An arginine on a strand of the target, a VRR-NUC domain-containing protein from an uncultured Paraglaciecola species, offered a binder both a positive charge and a long side chain to lie against. The site around it included a helix bearing leucine and glutamines, a loop with histidine and phenylalanine, and another loop rich in glycine and basic residues.

The target sequence, possibly one domain of the protein, was: MLTEAQEQKAVAQYLDYTGLLWCHVPNGGKRNKIIAANLKREGAKAGVPDILIFEPVHKFVGTAIELKIQKGGRLSEPQKEWLQALQDRNWCTRVCNGADYAIQVIKELYGV

The starting binder was a nanobody: QVQLQESGGGLVQPGGSLRLSCSASGSNFRHYNFGWYRQALGKQRELVANITFLGKTDYIDSVKGRFTISRDNAKNMVYLQMNSLKPEDTAVYFCNAVRSAYENSDDAEDYWGQGTQVTVSS

Computed backbone of the complex, before any changes:
């Protein structure tokens, strides 16, 4: 039912309410080739998780969430590589199908 | 990837105790959820106990109060303490791991050990 952008907006509204230090990494969406090439040269990288929370929790240094629509879907290889690399660096990583599940995960981790 | 090896199975009298161990090799132990499953002769493999990467545990009703799952992130070990054993607990016990990141994901992948036999003789 919800689009990926609608799911992301719902999580963003929740996270803003919590006061946690976080950001969205906007790697999705369709862009013209010139804009996409410039962003890549500026350091945009494929597969970075959608949500980064810069708050230590449960001996992890931070939390990264890959947000999918509620229906779910397979991860791309760059997405899998980013999740593994973050785990190697002691980040908590979660793949969340839908905003409601993502919010539940954030509540469980941070007690918010 | 993670590789799992169970140990601690054996023959025990009813009412006795055993402690199963699961050694996990590979990196990122703290990022996995672990479970113990068992498979009795002629039956399907069933979940017995689960422990999440945050340490939250869950058990099937038939073992509650008798079995305790635990993990030691420093030693990369998962344990199943089995007390008050009954003949119906006889089975091959398997350690299972799933990366916590993929707990509710289409990309979830289970890792299994070879199993250890537990026999509770009458």

All structures and outcomes described here were computed, and none was measured in an experiment. Residues are numbered sequentially along each chain, without an antibody numbering scheme.

In the starting model, the binder's CDR3 ran along the target strand at Thr93, Arg94 and Val95, while CDR1 lay against target Phe60 and Gln87, and CDR2 reached target His58, Phe60 and Cys92. Each variant was made from the running best and compared with it.

The first variant changed Arg99 to Asn in CDR3, and predicted affinity was far higher. Arginine had hydrogen-bonded to Gln84 and Gln87 on the target helix and rested against Gln87, whereas asparagine kept only the bond to Gln87. Further along, binder Asp106 settled against target Gly73, and binder Asp107 traded packing against target Leu75 for a salt bridge with Arg74. The shorter side chain may have let the loop seat better. This became the running best.

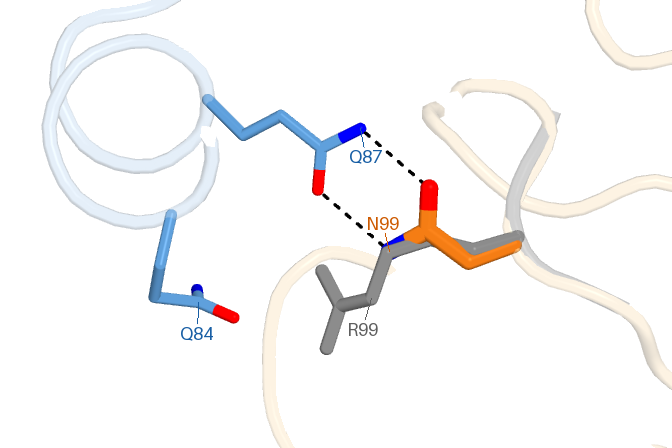
Arg99 to Asn, with the old side chain in gray, the new one in orange, and target Gln84 and Gln87 in blue. These views use one predicted model apiece and draw its polar contacts as dashes; a bond that most other predictions lack is treated as absent in the text.

Phe53 to Tyr and Asp58 to Lys in CDR2, with Ala108 to Arg in CDR3, gave a variant superior by the score. Tyrosine kept the ring's contacts with target Phe60 and Cys92 and added packing and a hydrogen bond to Arg94. Binder positions 58 and 108 had no lasting contact before or after, so the new hydroxyl was a plausible cause, though it was not isolated. All three changes were carried forward.

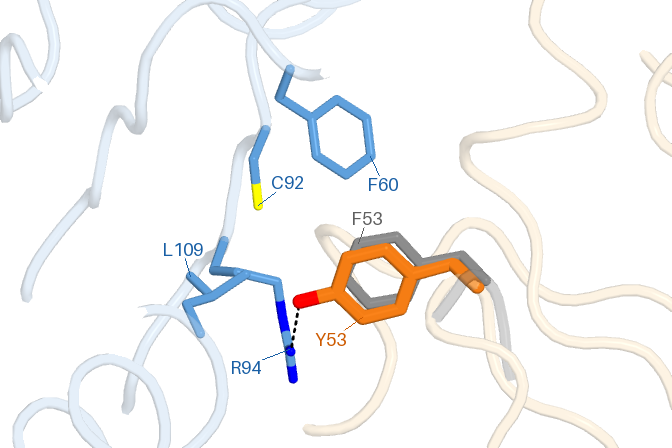
Phe53 to Tyr, with target Phe60, Cys92, Arg94 and Leu109.

Changing Gly55 to Asp in CDR2 left predicted affinity about the same. Glycine had made no stable contact, and aspartate only grazed target His58. The change was set aside.

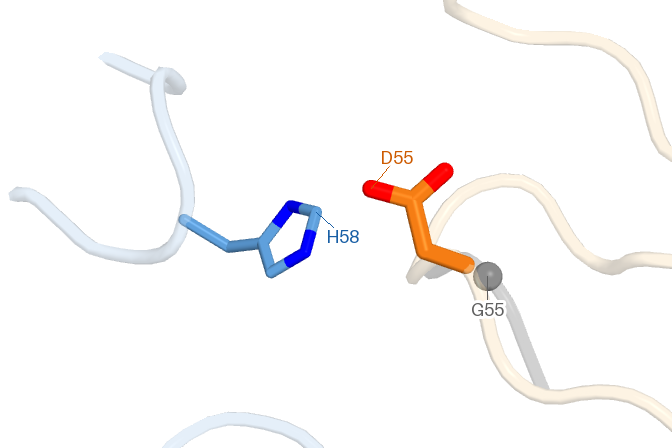
Gly55 to Asp, beside target His58.

Glu109 to Val in CDR3 scored level with the running best and was not kept. Neither side chain engaged the target, which probably explained why losing the charge mattered little.

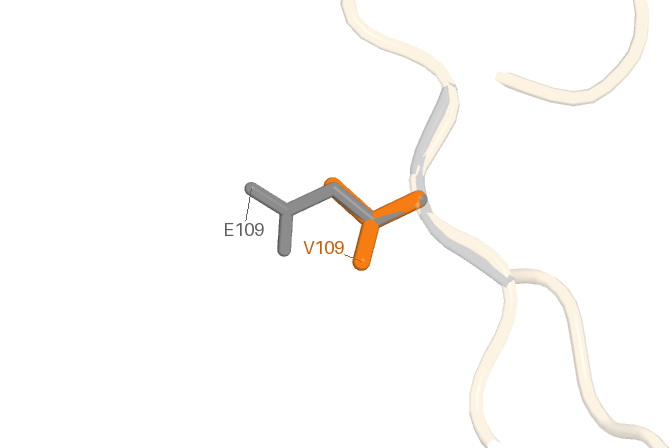
Glu109 to Val, with no target residue near enough to draw.

Together, the CDR3 changes Asn99 to Trp, Tyr102 to Gln and Ser105 to Leu were predicted to impair binding severely. Asparagine had bonded to target Gln87, tyrosine had covered Leu83 and Val95, and serine had touched Val95. The variant could not be placed reliably on the target, so its contacts were unknown. Crowding at position 99 and loss of the ring at 102 were both possible causes.

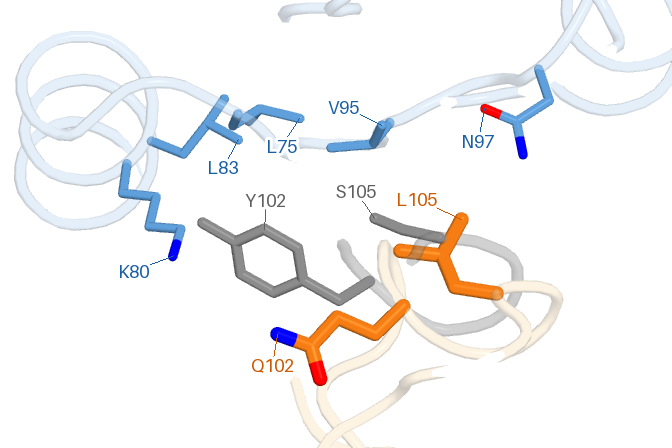
Tyr102 to Gln and Ser105 to Leu, laid onto the earlier design's pose near target Leu75, Leu83 and Val95.

With Glu103 changed to Lys in CDR3, predicted affinity was lower. Both residues only brushed target Arg94, but binder Tyr53 lost its packing against that arginine. A positive charge placed near Arg94 may have repelled it from the ring.

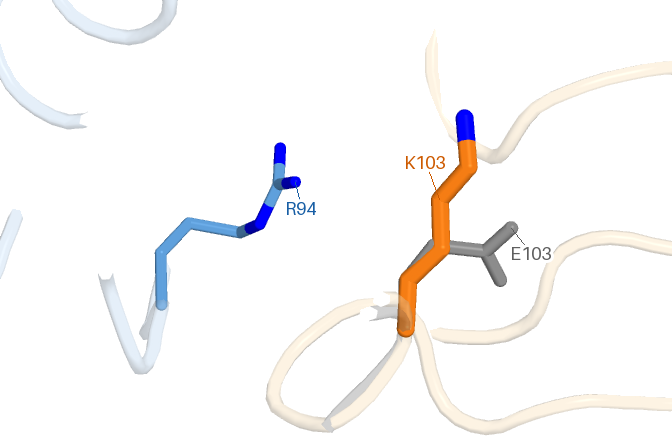
Glu103 to Lys, beside target Arg94.

Tyr53 to Met in CDR2 was inferior by the score. Methionine still lay against target Phe60 and Cys92 but gave up both the packing and the hydrogen bond with Arg94. This suggested that hydrophobic contact alone did only part of the tyrosine's job.

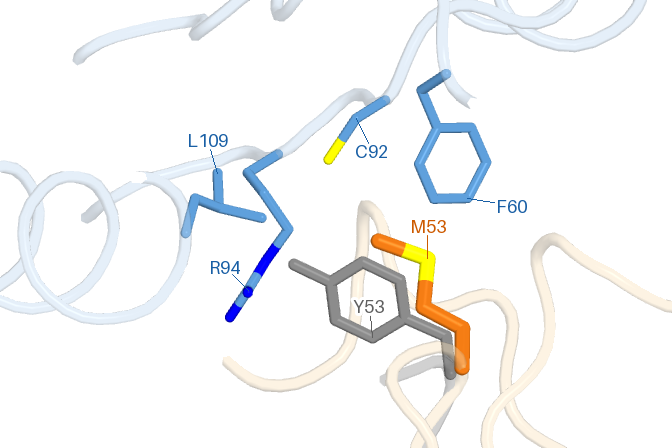
Tyr53 to Met, with target Phe60, Cys92, Arg94 and Leu109.

A variant combining Asn28 to Ile in CDR1 with Ala101 to Ile and Asn104 to Ser in CDR3 had much lower predicted affinity. Binder position 28 lost its hydrogen bond to target Asp88, and position 104 lost its bond to target Tyr101. Binder Ile101 reached target Leu83 and Gln87, while binder Tyr102 shifted from target Leu83 to Leu75. Lost polar bonds and a displaced ring could each have contributed.

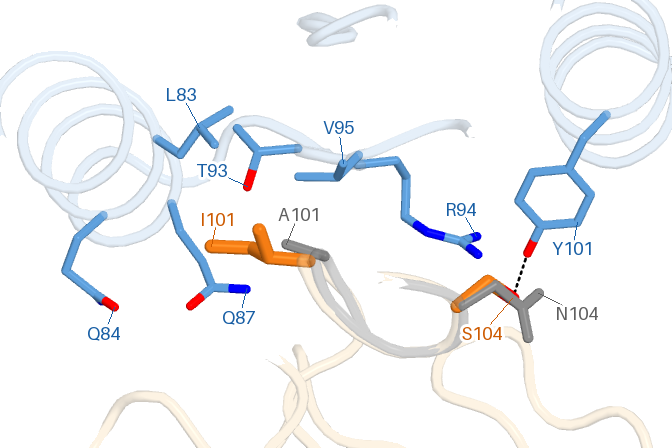
Ala101 to Ile and Asn104 to Ser, with target Leu83, Gln87, Thr93, Val95 and Tyr101.

Asn28 to Ile in CDR1, this time with Ser100 to Gly and Tyr102 to Asp in CDR3, was far inferior by the score. The bond to target Asp88 disappeared again, although glycine preserved the backbone bond to target Arg94. Aspartate scarcely reached target Leu75 and Val95, where tyrosine had covered Leu83 and Val95. A short, charged side chain probably suited that hydrophobic patch poorly, but its share of the loss was unknown.

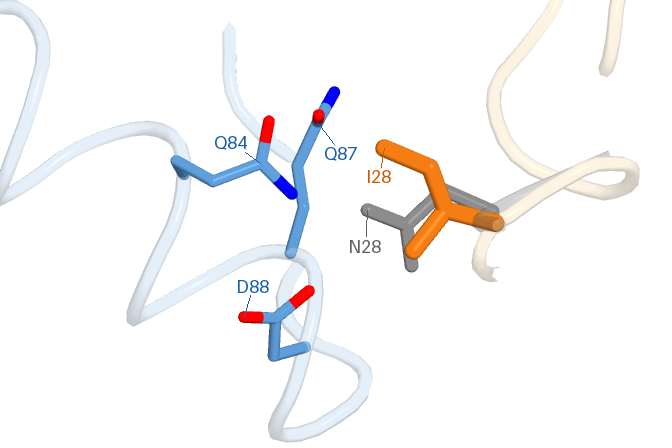
Asn28 to Ile, with target Gln84, Gln87 and Asp88.

Arg30 to Gln in CDR1 made no appreciable difference to the score. Packing against target Phe60 and a hydrogen bond to Asn90 both faded to glancing contacts, implying that they had been worth little. The running best stayed as it was.

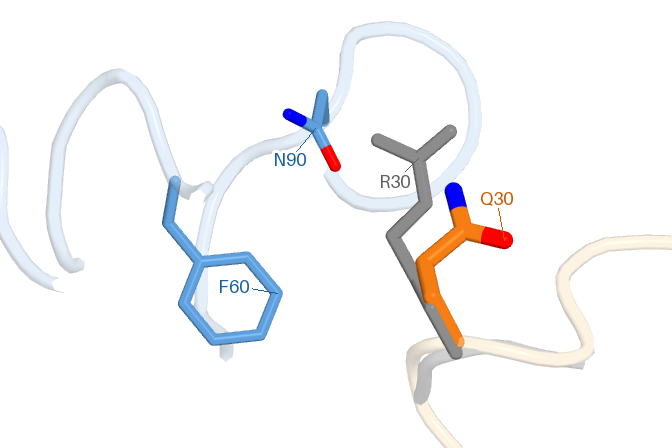
Arg30 to Gln, with target Phe60 and Asn90.

His31 to Asn in CDR1, along with Ala101 to Ile and Asp110 to Pro in CDR3, was predicted to impair binding. Asparagine still touched target Gln87 but lost histidine's bond to its backbone and the contact with Phe60. Binder Ile101 again reached target Leu83 as binder Tyr102 left it, hinting at competition for space. Position 110 stayed off the target, though proline could have altered the loop's shape.

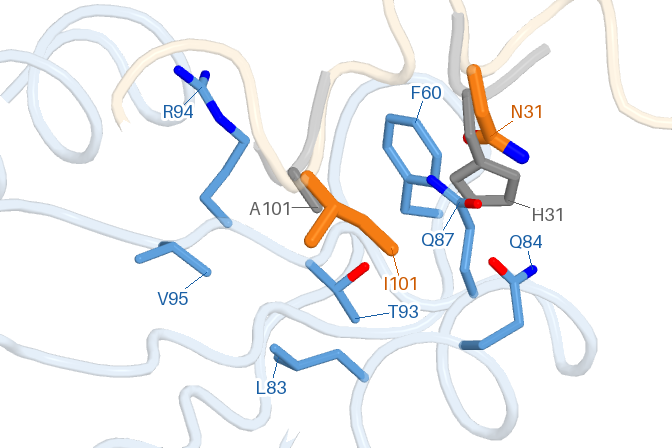
Ala101 to Ile and His31 to Asn, with target Phe60, Leu83, Gln87 and Thr93.

When Ser100 to Glu, Asp106 to Glu and Asp107 to Val were combined in CDR3, predicted affinity was far lower. The original residues had bonded to target Arg94, Gly73 and Leu75, respectively, and Asp107 had formed salt bridges with target Arg74 and Lys80. Valine could make no such bridges, but the variant had no dependable modelled position, so the cause remained uncertain.

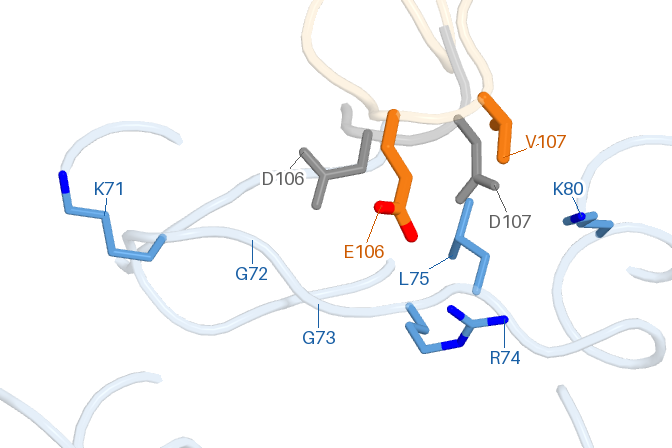
Asp106 to Glu and Asp107 to Val, with target Gly73, Arg74, Leu75 and Lys80.

Arg30 to Gln in CDR1, joined by Thr52 to Ser and Gly55 to Asp in CDR2, was predicted to improve binding. Binder Asp55 now rested against target His58 and hydrogen-bonded to it, and the backbone of binder Tyr53 gained a bond to the same histidine. Gln30 again loosened the contacts with target Phe60 and Asn90, and position 52 had no steady contact in either form. Since the other two changes had each been neutral alone, serine may have helped the loop approach His58, or the changes may have acted jointly. This variant became the running best.

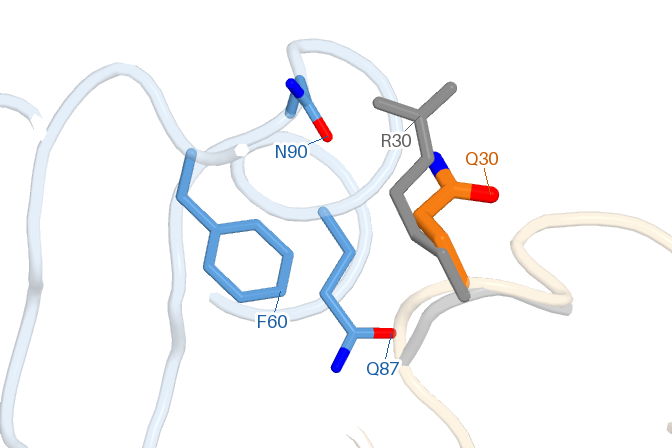
Arg30 to Gln, with target Phe60, Gln87 and Asn90.

Tyr53 to Lys in CDR2, with Ser100 to Ala and Asn104 to Gly in CDR3, proved greatly inferior by the score. Lysine kept target His58 and Phe60 and found the backbone of Thr93, but lost Cys92, Arg94 and Leu109. Binder Glu103 also lost its salt bridge to target Arg94. Alanine and glycine retained their backbone bonds, but glycine no longer reached target Tyr101. The damage may have come from both loops.

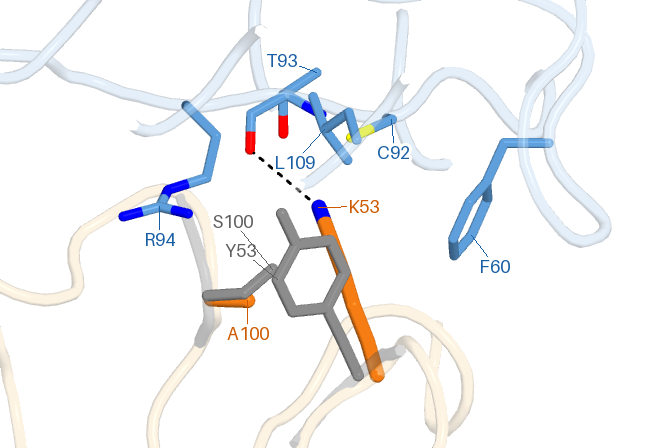
Tyr53 to Lys and Ser100 to Ala, with target Phe60, Cys92, Thr93, Arg94 and Leu109.

After Ser27 was changed to Gln in CDR1, predicted affinity was essentially unchanged. Serine had skimmed target Gln84, and glutamine merely skimmed Asp88 as well, as might be expected at the rim of an interface. Serine was retained.

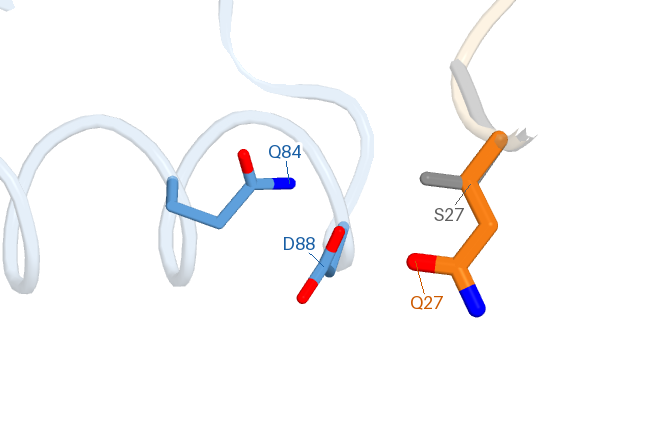
Ser27 to Gln, with target Gln84 and Asp88.

Ala101 to Gln in CDR3 lowered predicted affinity. Glutamine kept alanine's packing against target Thr93 and its backbone bond to Val95, and even added a hydrogen bond to Thr93. However, binder Tyr102 slipped from target Leu83 to Leu75, and binder Asp107 lost packing against target Lys80. As with isoleucine, a larger residue here seemed to gain contacts at its neighbor's expense.

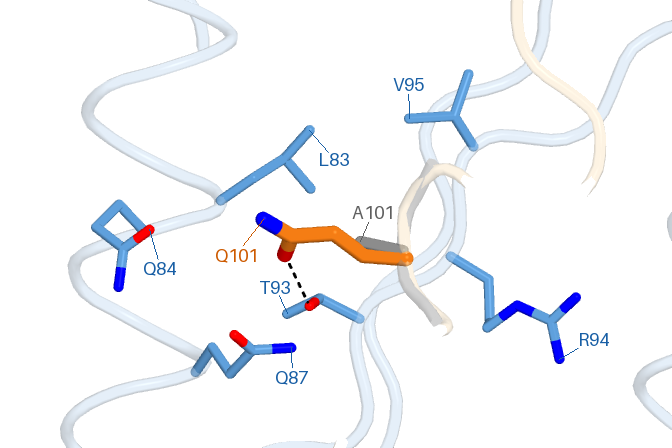
Ala101 to Gln, with target Leu83, Gln87, Thr93 and Val95.

The CDR3 change Asp106 to Ser was predicted neither to improve nor to impair binding. Aspartate's contacts with target Gly73 gave way to a bond with the Gly72 backbone and contacts with Arg74. The exchange was apparently an even one, and aspartate stayed.

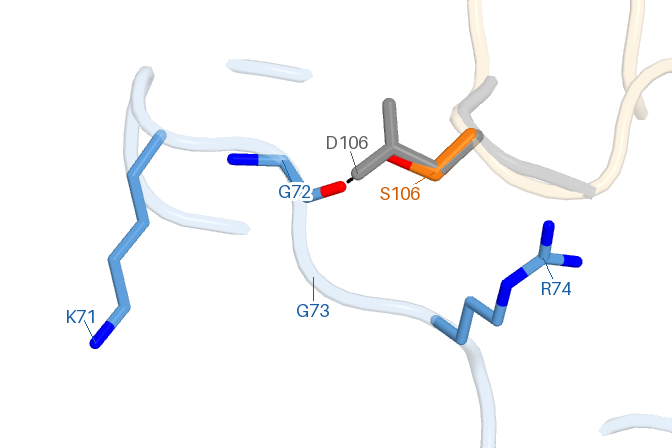
Asp106 to Ser, with target Lys71, Gly72, Gly73 and Arg74.

His31 to Ile in CDR1, plus Ser100 to Tyr and Ser105 to Lys in CDR3, was predicted to impair binding greatly. Tyrosine added contacts with target Phe60, Cys92, Thr93 and Arg94, and lysine bonded to the Gly73 backbone. Isoleucine, however, kept only its packing against target Gln87, while binder Asn28 let go of target Gln87 and Asp88 and binder Tyr53 lost its bond to target His58. The new ring may have intruded on a surface already served by CDR1 and CDR2.

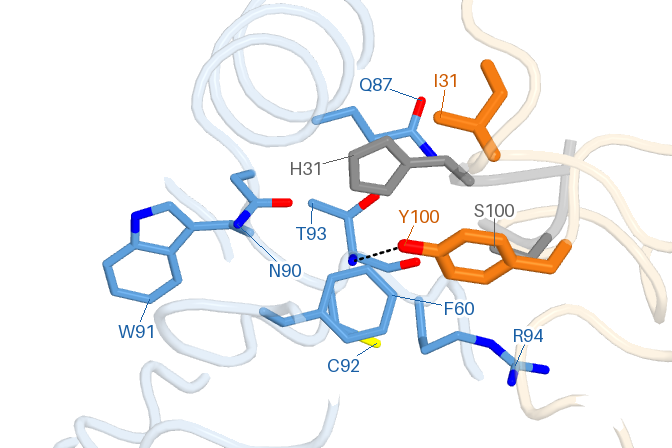
Ser100 to Tyr and His31 to Ile, with target Phe60, Gln87, Asn90, Cys92 and Arg94.

Changing Tyr102 to Trp in CDR3 gave a variant inferior by the score. Tryptophan held target Leu83 but lost Val95, and the packing of binder Asp107 moved from target Lys80 to Leu75. The larger ring apparently fitted this patch less well.

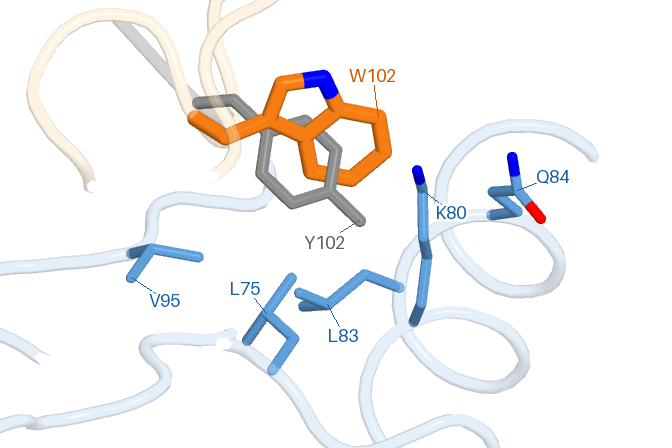
Tyr102 to Trp, with target Leu75, Lys80, Leu83 and Val95.

The best design overall carried Arg30 to Gln, Thr52 to Ser, Phe53 to Tyr, Gly55 to Asp, Asp58 to Lys, Arg99 to Asn and Ala108 to Arg. Its predicted affinity was far higher than that of the start, and its interface was modelled with confidence.

Its sequence was: QVQLQESGGGLVQPGGSLRLSCSASGSNFQHYNFGWYRQALGKQRELVANISYLDKTKYIDSVKGRFTISRDNAKNMVYLQMNSLKPEDTAVYFCNAVNSAYENSDDREDYWGQGTQVTVSS

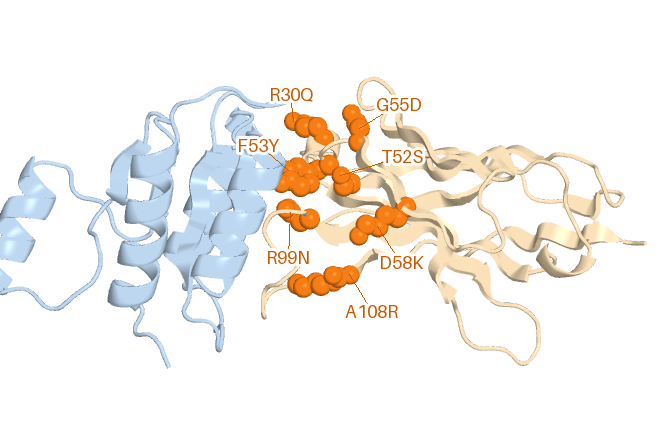
The whole final complex, with the target in pale blue, the binder in pale orange and the side chains that differ from the start as orange spheres.

Against this target, the predictions favored a CDR3 whose backbone bonded along the strand at Arg94 and Val95. They preferred asparagine to arginine at binder position 99, the clearest single gain, and a small alanine at 101 that left Tyr102 room to span target Leu83 and Val95. In CDR2 they favored Tyr53, with a ring for target Phe60 and Cys92 and a hydroxyl for Arg94, and Asp55 against target His58 when accompanied by Ser52 and Gln30. Acidic side chains suited the basic parts of the site, with binder Glu103 near target Arg94 and binder Asp107 between target Arg74 and Lys80. Support for Asp107, like that for the hydrogen-bonding Asn28, His31 and Asn104 and the small Ser100, came only from combined changes.

Binder positions 27, 30, 106 and 109 tolerated the single changes tried. The predictions disfavored a positive charge at 103, losing the ring at 53, replacing the tyrosine at 102, and adding bulk at 101, where new contacts appeared to displace more useful ones.